Designing a nanobody against a bacterial VOC domain protein

The binder covers a broad, largely β-strand surface of the target, a bacterial VOC domain-containing protein. Aromatic and charged side chains share this surface with a short loop of proline and glycine. All structures and binding effects here are model predictions, and experiments might show something different.

Target: MKLNGKLDYLELPATGGTLDSVKSFYSAAFSWSFTDYGPTYSAFAEGLDGGFQADAGEAPAKPLPVLYCENLEETLDAVESAGGTIVKPIFAFPGGRRFHFTDPAGNELAVWGY

Starting nanobody: QVQLQESGGGTVQPGGSLKLSCSAAPESGYIINAMGWFRQAPGQEREFVAGIRLEDGRTYYADSVKGRFTISRDNAMNAVYLQMNSVKAEDTAVYYCAAEVAPPGYSFGYGAEYWGQGTQVTVSS

Backbone model:
Amino acid sequence: MKLNGKLDYLELPATGGTLDSVKSFYSAAFSWSFTDYGPTYSAFAEGLDGGFQADAGEAPAKPLPVLYCENLEETLDAVESAGGTIVKPIFAFPGGRRFHFTDPAGNELAVWGY
Amino acid sequence: QVQLQESGGGTVQPGGSLKLSCSAAPESGYIINAMGWFRQAPGQEREFVAGIRLEDGRTYYADSVKGRFTISRDNAMNAVYLQMNSVKAEDTAVYYCAAEVAPPGYSFGYGAEYWGQGTQVTVSS
């Protein structure tokens, strides 16, 4: 169940040919299991849903926490009003919409919804 | 890779109706999580029209088409449809089908987005 304003997903980078290495690492160290979605993306559900993005053009630079919201425009306004900086404005994709921001400490997060 | 084929475009009078179809042919290992329609009028950026999640059938629409357009799906055929009712001159555009490959229950624009070649819809008297 997706809850407004809550953490929903964690995306991690695995560029530079490291996707198989990180899958092996988490499997060996923590017994994680993975499901592949194409050759460059591997997802896990190990307490928080998440995935490793190996495509250099799509991968975040650092671990990317993703929040869910019911109203993207209202949430974007609230982020800015609270002192955040929008680094990727709202954009649409077939299953929803998303934006990215940095908080006052400089951490990048994404927010998604419909 | 995912290949998409749109059909159903054409000329329609203002106030009329038109139905667009899109079928998807994903290669092995490509699981389509969502499909949708975007459109582009001359001199404009491509804009979102409607989307549907294939897992649960949840739909969502751009404000400009809400109440007039309906997206629907046929998961057995990897197909979606756009029923366009009460069309206006401003609906004139090339309509593109799009598909997203992503984990079930998530639609973030992650993975690969795939696009059809487009089908022209012209609203004119």

Numbering is sequential along each chain, without an antibody scheme. Each design changes the current lead, initially the starting nanobody, and is compared with it. Changed residues always belong to the binder.

What follows from isoleucine in place of Ala98, threonine in place of Ser107 and serine in place of Gly109, all in CDR3? Ser107 rests on target Phe93 and Gly95, while the others only graze the target.

Prediction: Predicted affinity falls, and no reliable pose emerges. Every change adds bulk, so crowding is possible.

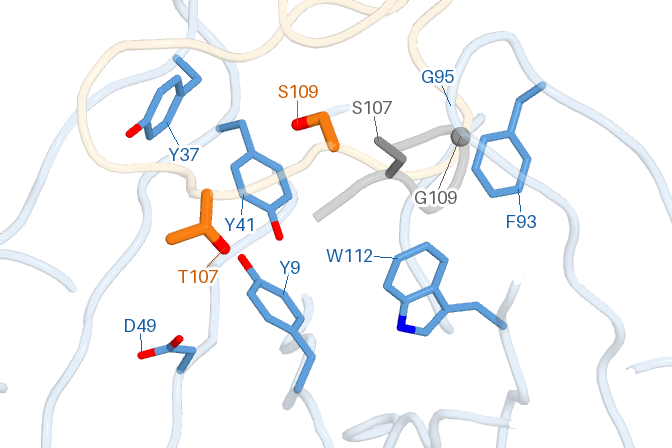
Thr107 and Ser109 overlaid on the lead's pose near target Phe93, Gly95 and Trp112, with old side chains gray, new ones orange and target residues blue. In every panel, a dashed line is a polar contact in that particular model; only those that persist from model to model count as bonds in the text.

What about valine in place of Ala98 and tyrosine in place of Pro104? Ala98 skims target Pro94, and Pro104 lies against target Tyr37.

Prediction: Predicted affinity hardly moves, so the lead stays. Val98 meets Pro94, but Tyr104 and binder Ile31 lose their packing on Tyr37, perhaps cancelling any gain.

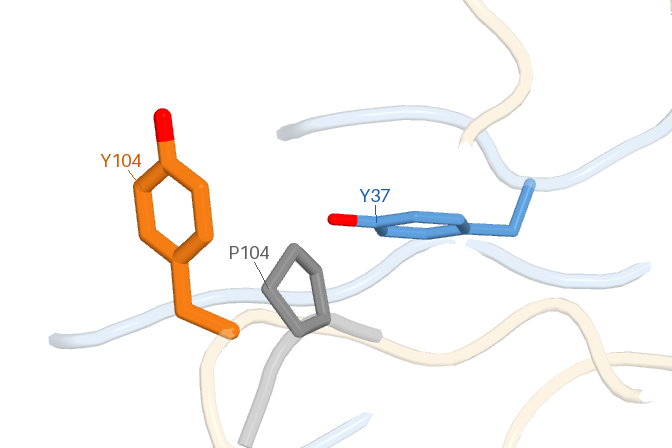
Tyrosine in place of Pro104, beside target Tyr37.

How does leucine in place of Phe108 fare? This CDR3 ring contacts target Tyr9, Val66, Arg98 and Trp112.

Prediction: The predicted effect is neutral, and the change is set aside. Leu108 touches target Tyr9 and Tyr41 and keeps the backbone hydrogen bond to Arg98, suggesting that a ring is optional.

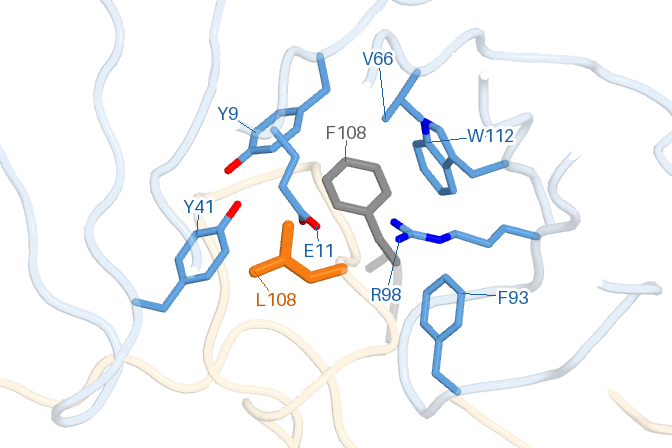
Leucine in place of Phe108, among target Tyr9, Tyr41, Val66 and Trp112.

What comes of leucine in place of Ala102, arginine in place of Tyr106 and isoleucine in place of Ser107? Ala102 brushes target Tyr37, and Ser107 touches target Phe93 and Gly95. Tyr106 sits against target Asp8, Tyr9 and Asp49, hydrogen bonding to both aspartates.

Prediction: The set is predicted to destabilize the complex, leaving no dependable pose. Arginine might seem suited to the aspartates, but its own effect cannot be separated.

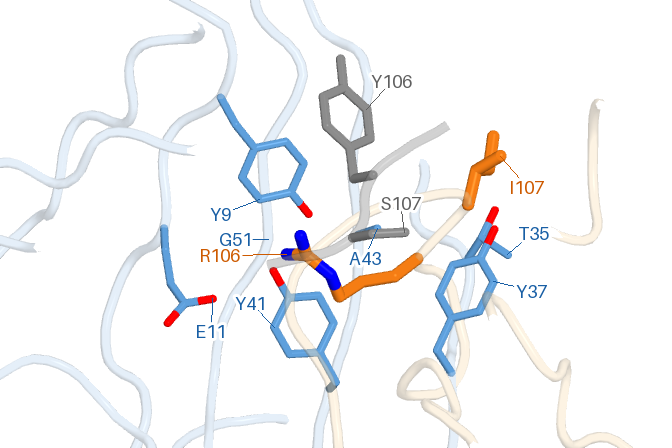
Arg106 and Ile107 overlaid on the lead's pose near target Tyr9, Tyr37 and Tyr41.

What does valine in place of Gly29 do? This CDR1 glycine shares a backbone hydrogen bond with target Gly38.

Prediction: Predicted affinity stays about level, and the lead stands. Val29 makes no lasting contact, but shifts elsewhere, including binder Tyr30 meeting target Tyr37, may compensate.

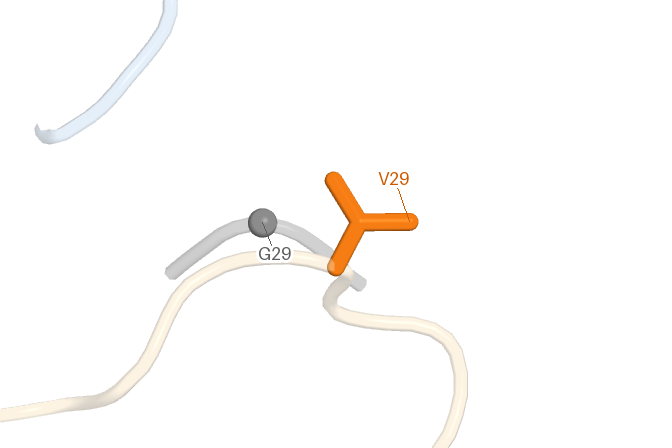
Valine in place of Gly29, with no target residue near enough to draw.

What happens with serine in place of Ile31, glycine in place of Ala34 and proline in place of Ala99? In CDR1, Ile31 contacts target Tyr37 and Ala34 contacts target Pro94, which Ala99 of CDR3 only skims.

Prediction: The predicted effect is negative, and the pose is uncertain. Lost packing or a strained backbone could be responsible.

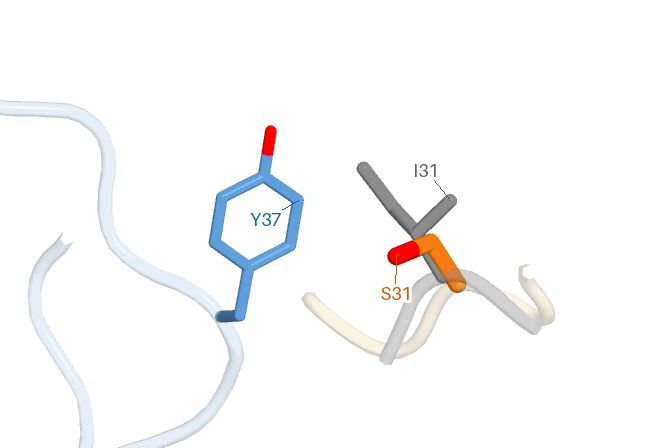
Ser31 overlaid on the lead's pose beside target Tyr37.

How about histidine in place of Tyr60? This CDR2 tyrosine hydrogen bonds to the target backbone from Pro94 to Gly96 and touches target Tyr114.

Prediction: Predicted affinity rises, making this the current lead. His60 hydrogen bonds to the backbone of target Phe93 and Gly96, and binder Ile52 gains a backbone bond to Pro94. The smaller ring may let CDR2 settle closer to this loop, although binder Phe38 loses some packing.

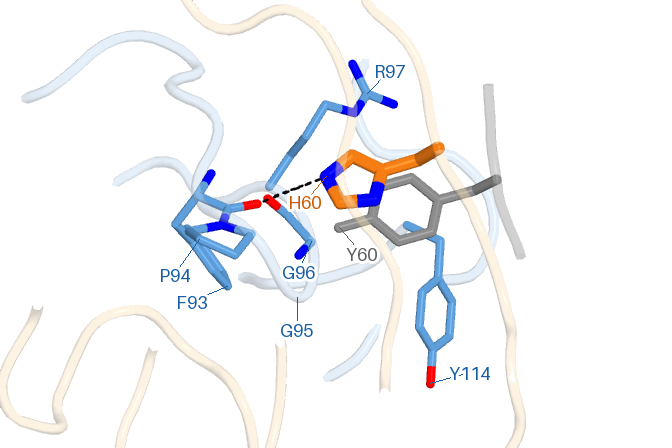
Histidine in place of Tyr60, beside target Phe93 through Arg97 and Tyr114.

What results from threonine in place of Ala34, glycine in place of Glu100 and leucine in place of Val101? Ala34 and Glu100 both contact target Pro94, Glu100 also hydrogen bonds to the target's Gly95 backbone, and Val101 touches target Tyr37.

Prediction: Predicted affinity falls sharply. Thr34 and Leu101 retain their partners while Gly100 holds nothing steadily, making the missing glutamate a plausible but unproven cause.

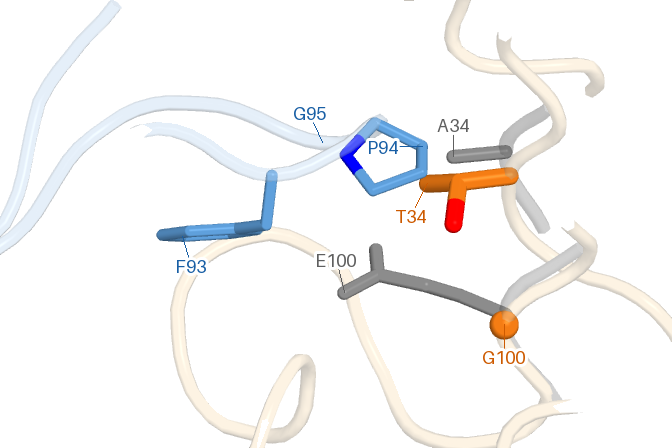
Thr34 and Gly100 near target Phe93, Pro94 and Gly95.

What about tyrosine in place of His60 with alanine in place of Ser107? His60 bonds to the target's Phe93 and Gly96 backbone, and Ser107 now only grazes Phe93.

Prediction: The pair is predicted to destabilize the complex. Ala107 reaches target Trp112, but binder Ile52 loses its bond to Pro94, consistent with histidine seating CDR2 better.

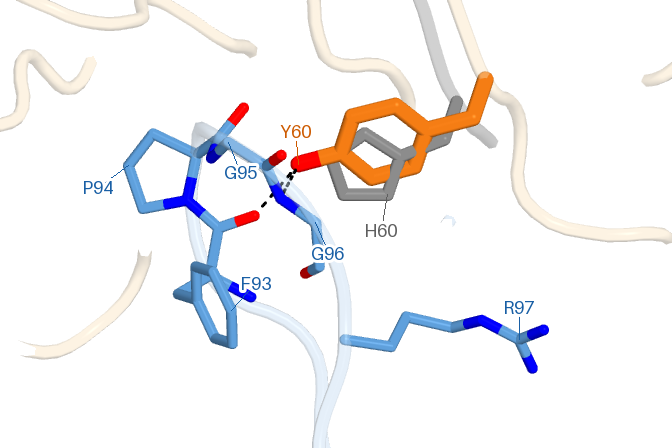
Tyrosine in place of His60, beside target Phe93 through Arg97.

How do phenylalanine in place of Gly36 and leucine in place of Tyr106 fare? Gly36 of CDR1 lies at the edge of target Pro94, and Tyr106 rests on target Tyr9.

Prediction: The predicted effect is strongly negative, with no trustworthy pose. Position 36 may lack room for a ring, or position 106 may need one.

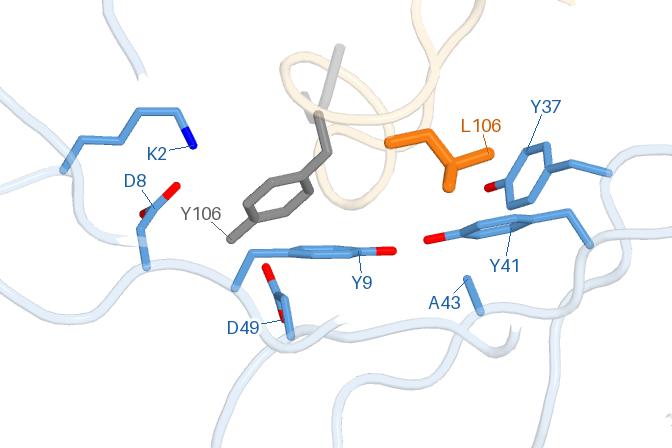
Leucine in place of Tyr106, near target Asp8, Tyr9 and Asp49.

What follows from glutamine in place of Arg53 and glycine in place of Ala102? Arg53 of CDR2 contacts target Gly95 and Tyr114, while Ala102 brushes target Tyr37.

Prediction: The pair is predicted to stabilize the complex and becomes the current lead. Binder Gln53 keeps the packing and, along with Ser107, gains a hydrogen bond to the Gly95 backbone. An amide may suit this exposed backbone, though Gly102, still only brushing Tyr37, could also contribute.

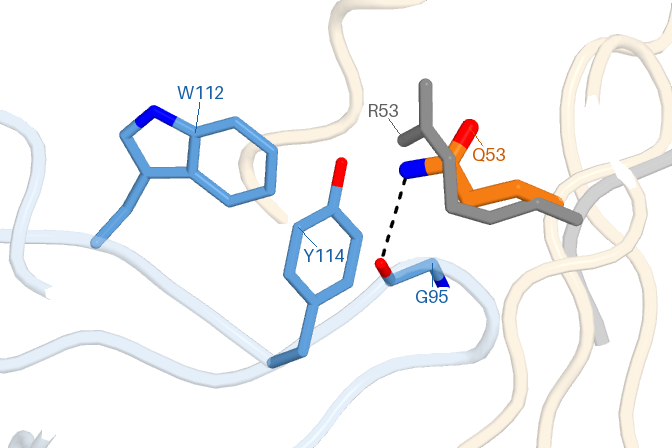
Glutamine in place of Arg53, near target Gly95, Trp112 and Tyr114.

What do valine in place of Ala98 and phenylalanine in place of Tyr110 bring? Ala98 skims target Pro94. Tyr110 of CDR3 contacts target Glu11, Leu64 and Arg98, hydrogen bonding to the arginine.

Prediction: Predicted affinity is essentially unchanged, and neither change is kept. Val98 meets Pro94 and Phe110 adds target Val66, but the bond to Arg98 goes and binder Glu100 releases Pro94 and Gly95, possibly an even trade.

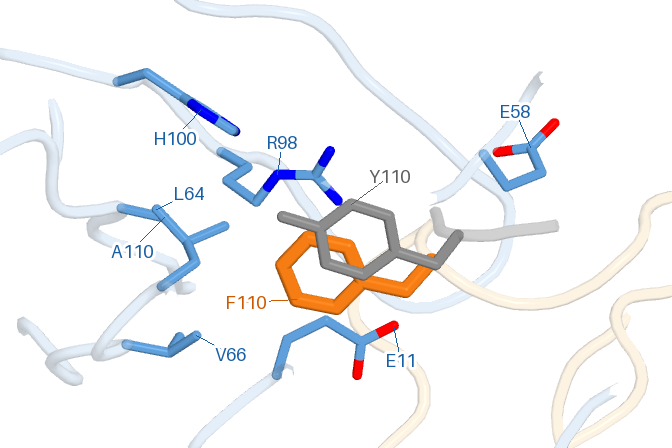
Phenylalanine in place of Tyr110, among target Glu11, Leu64, Val66 and Arg98.

What does serine in place of Gly36 do? The glycine makes only glancing contact with target Pro94.

Prediction: Predicted affinity falls. Ser36 touches Pro94 while binder Phe38 loses it, suggesting that even a small side chain crowds this spot.

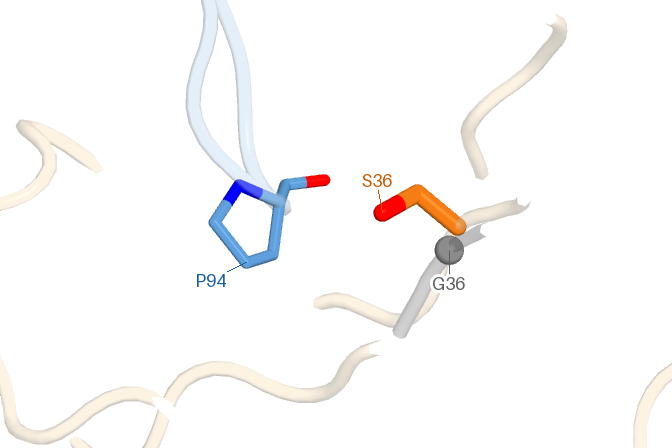
Serine in place of Gly36, beside target Pro94.

What comes of aspartate in place of Arg58, valine in place of Tyr106 and isoleucine in place of Phe108? Arg58 of CDR2 touches target Tyr114. Tyr106 contacts target Asp8, Tyr9 and Asp49, and Phe108 contacts target Tyr9, Val66 and Trp112.

Prediction: The predicted effect is negative. Asp58 still touches Tyr114, but Val106 and Ile108 pack only against Tyr9, so thinner coverage of the strands may be to blame.

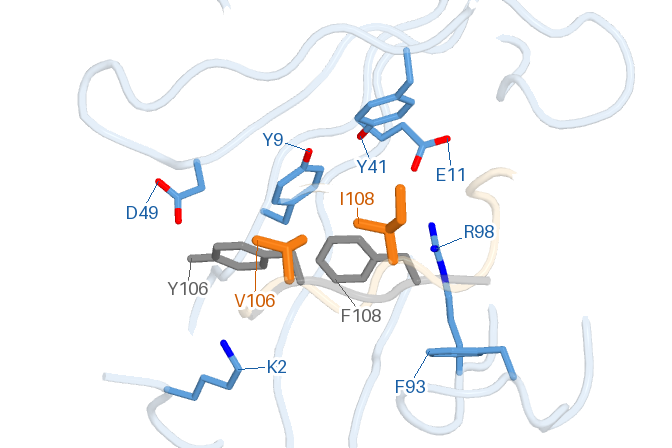
Val106 and Ile108 near target Tyr9, Tyr41 and Asp49.

How about tyrosine in place of His60 with aspartate in place of Pro103? His60 bonds to the target's Phe93 and Gly96 backbone, and Pro103 nestles among target Tyr37, Tyr41 and Ala43.

Prediction: These changes are predicted to destabilize the complex greatly. Tyr60 makes no hydrogen bonds to the loop, and Asp103 keeps only Tyr37. A charge probably suits this largely nonpolar patch poorly.

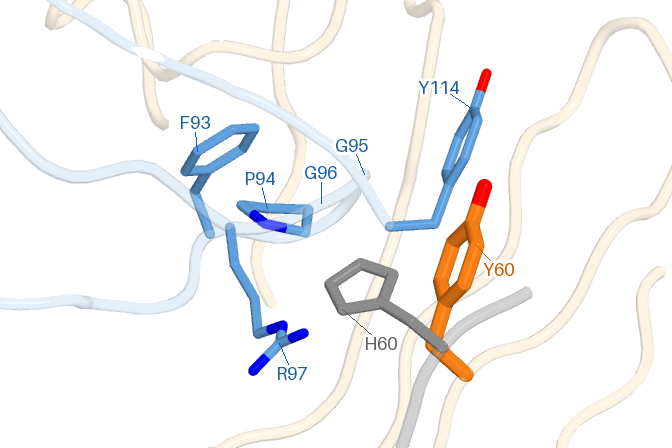
Tyrosine in place of His60, near target Phe93 through Arg97 and Tyr114.

What happens with glutamate in place of Gly29, tryptophan in place of Ala34 and tyrosine in place of Phe108? Gly29 bonds to target Gly38, Ala34 touches target Pro94, and Phe108 contacts target Tyr9, Val66 and Trp112.

Prediction: Predicted affinity falls steeply, and no convincing pose remains. Tryptophan may overfill the space beside Pro94, though no change is isolated.

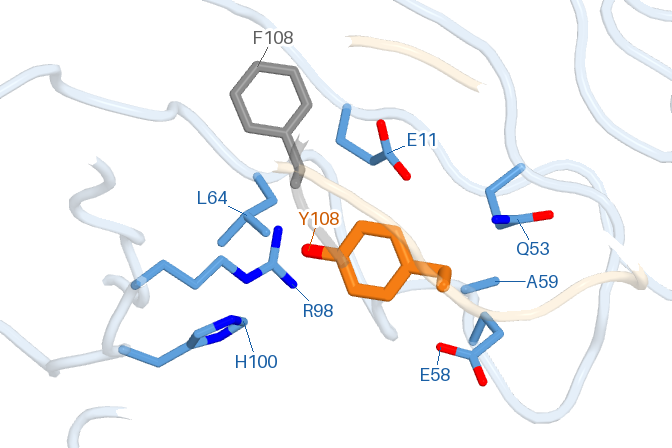
Tyr108 overlaid on the lead's pose near target Glu11, Leu64 and Arg98.

What about tyrosine in place of Gly36 and glycine in place of Tyr110? Gly36 grazes target Pro94, and Tyr110 lies against target Glu11, Leu64 and Arg98.

Prediction: The predicted effect is heavily negative, without a settled pose. Crowding at position 36 and the missing ring at 110 could both matter.

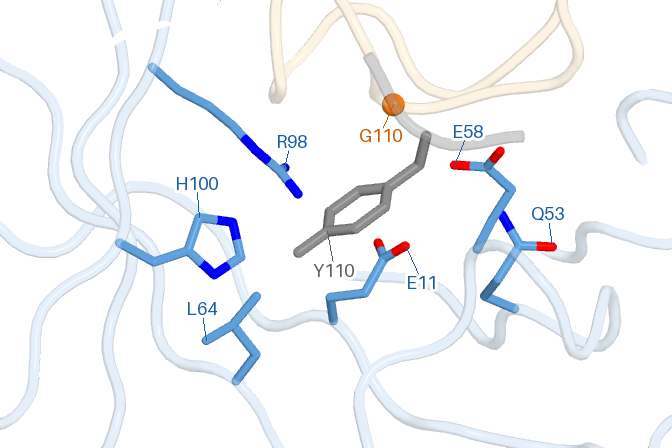
Gly110 overlaid on the lead's pose near target Glu11, Leu64 and Arg98.

What results from alanine in place of Ile31, phenylalanine in place of Tyr106 and leucine in place of Phe108? Ile31 touches target Tyr37. Tyr106 contacts target Asp8, Tyr9 and Asp49, hydrogen bonding to Asp49, and Phe108 contacts target Tyr9, Val66 and Trp112.

Prediction: Predicted affinity rises, and this design becomes the current lead. Ala31 and Phe106 keep their packing partners, the Asp49 bond disappears, and Leu108 touches target Tyr9 and Tyr41. These contacts do not explain the gain, and Leu108 alone is neutral in the starting nanobody.

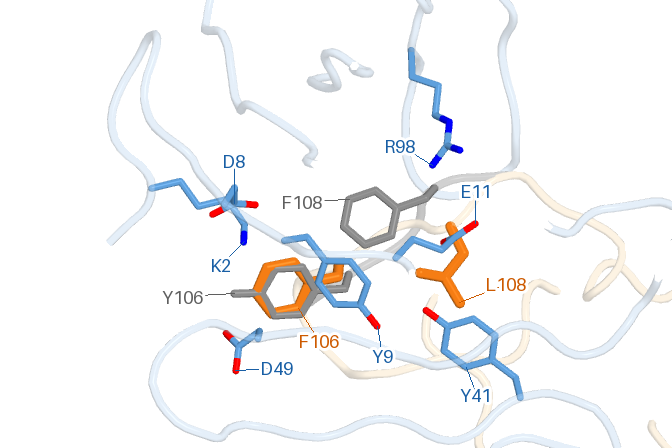
Phe106 and Leu108 near target Asp8, Tyr9, Tyr41 and Asp49.

How does proline in place of Gly111 fare? The backbone of this CDR3 glycine hydrogen bonds to target Glu58.

Prediction: The predicted effect is negligible, so the lead stays. Proline, lacking a backbone NH, packs against Glu58 instead, which may offset the lost bond and another between binder Tyr110 and target His100.

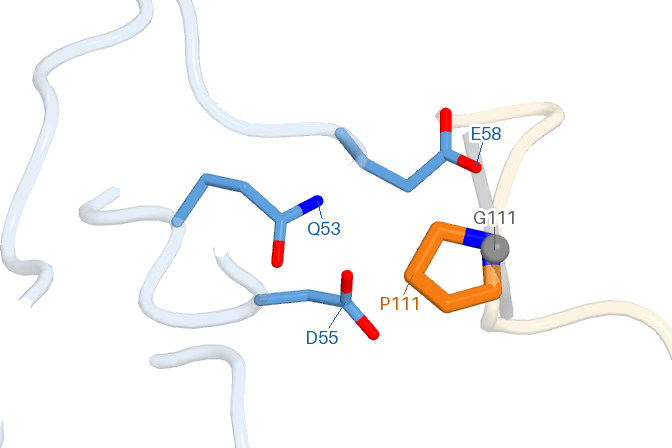
Proline in place of Gly111, near target Gln53, Asp55 and Glu58.

The best design overall carries Ala31, Gln53, His60, Gly102, Phe106 and Leu108. Its predicted affinity is far above that of the start, with moderate confidence in the modelled interface.

Final nanobody: QVQLQESGGGTVQPGGSLKLSCSAAPESGYAINAMGWFRQAPGQEREFVAGIQLEDGRTHYADSVKGRFTISRDNAMNAVYLQMNSVKAEDTAVYYCAAEVGPPGFSLGYGAEYWGQGTQVTVSS

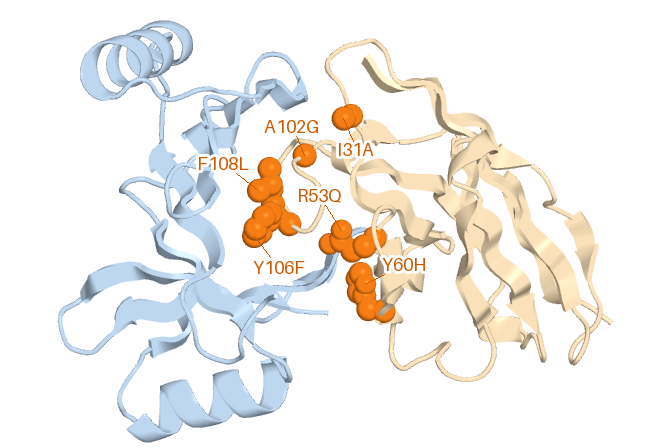
The final complex, with the target pale blue, the binder pale orange and changed side chains as orange spheres.

Around the target's Phe93 to Gly96 segment, the predictions favor polar side chains that bond to exposed backbone: histidine at binder position 60, the best-supported choice, with Gln53 and Glu100. Beside target Pro94 they favor glycine at binder position 36 and probably a small residue at 34.

Along the strands they favor nonpolar packing: binder Ala31, Val101 and Pro103 against target Tyr37, an aromatic ring at binder position 106 and leucine or phenylalanine at 108 against target Tyr9, and a ring at binder position 110 beside target Glu11 and Arg98. They argue against adding a side chain at binder position 36 or restoring Tyr60. With less certainty, since these changes come in groups, they also disfavor a charge at 103, branched side chains at 107, and stripping the side chain from 100 or 110.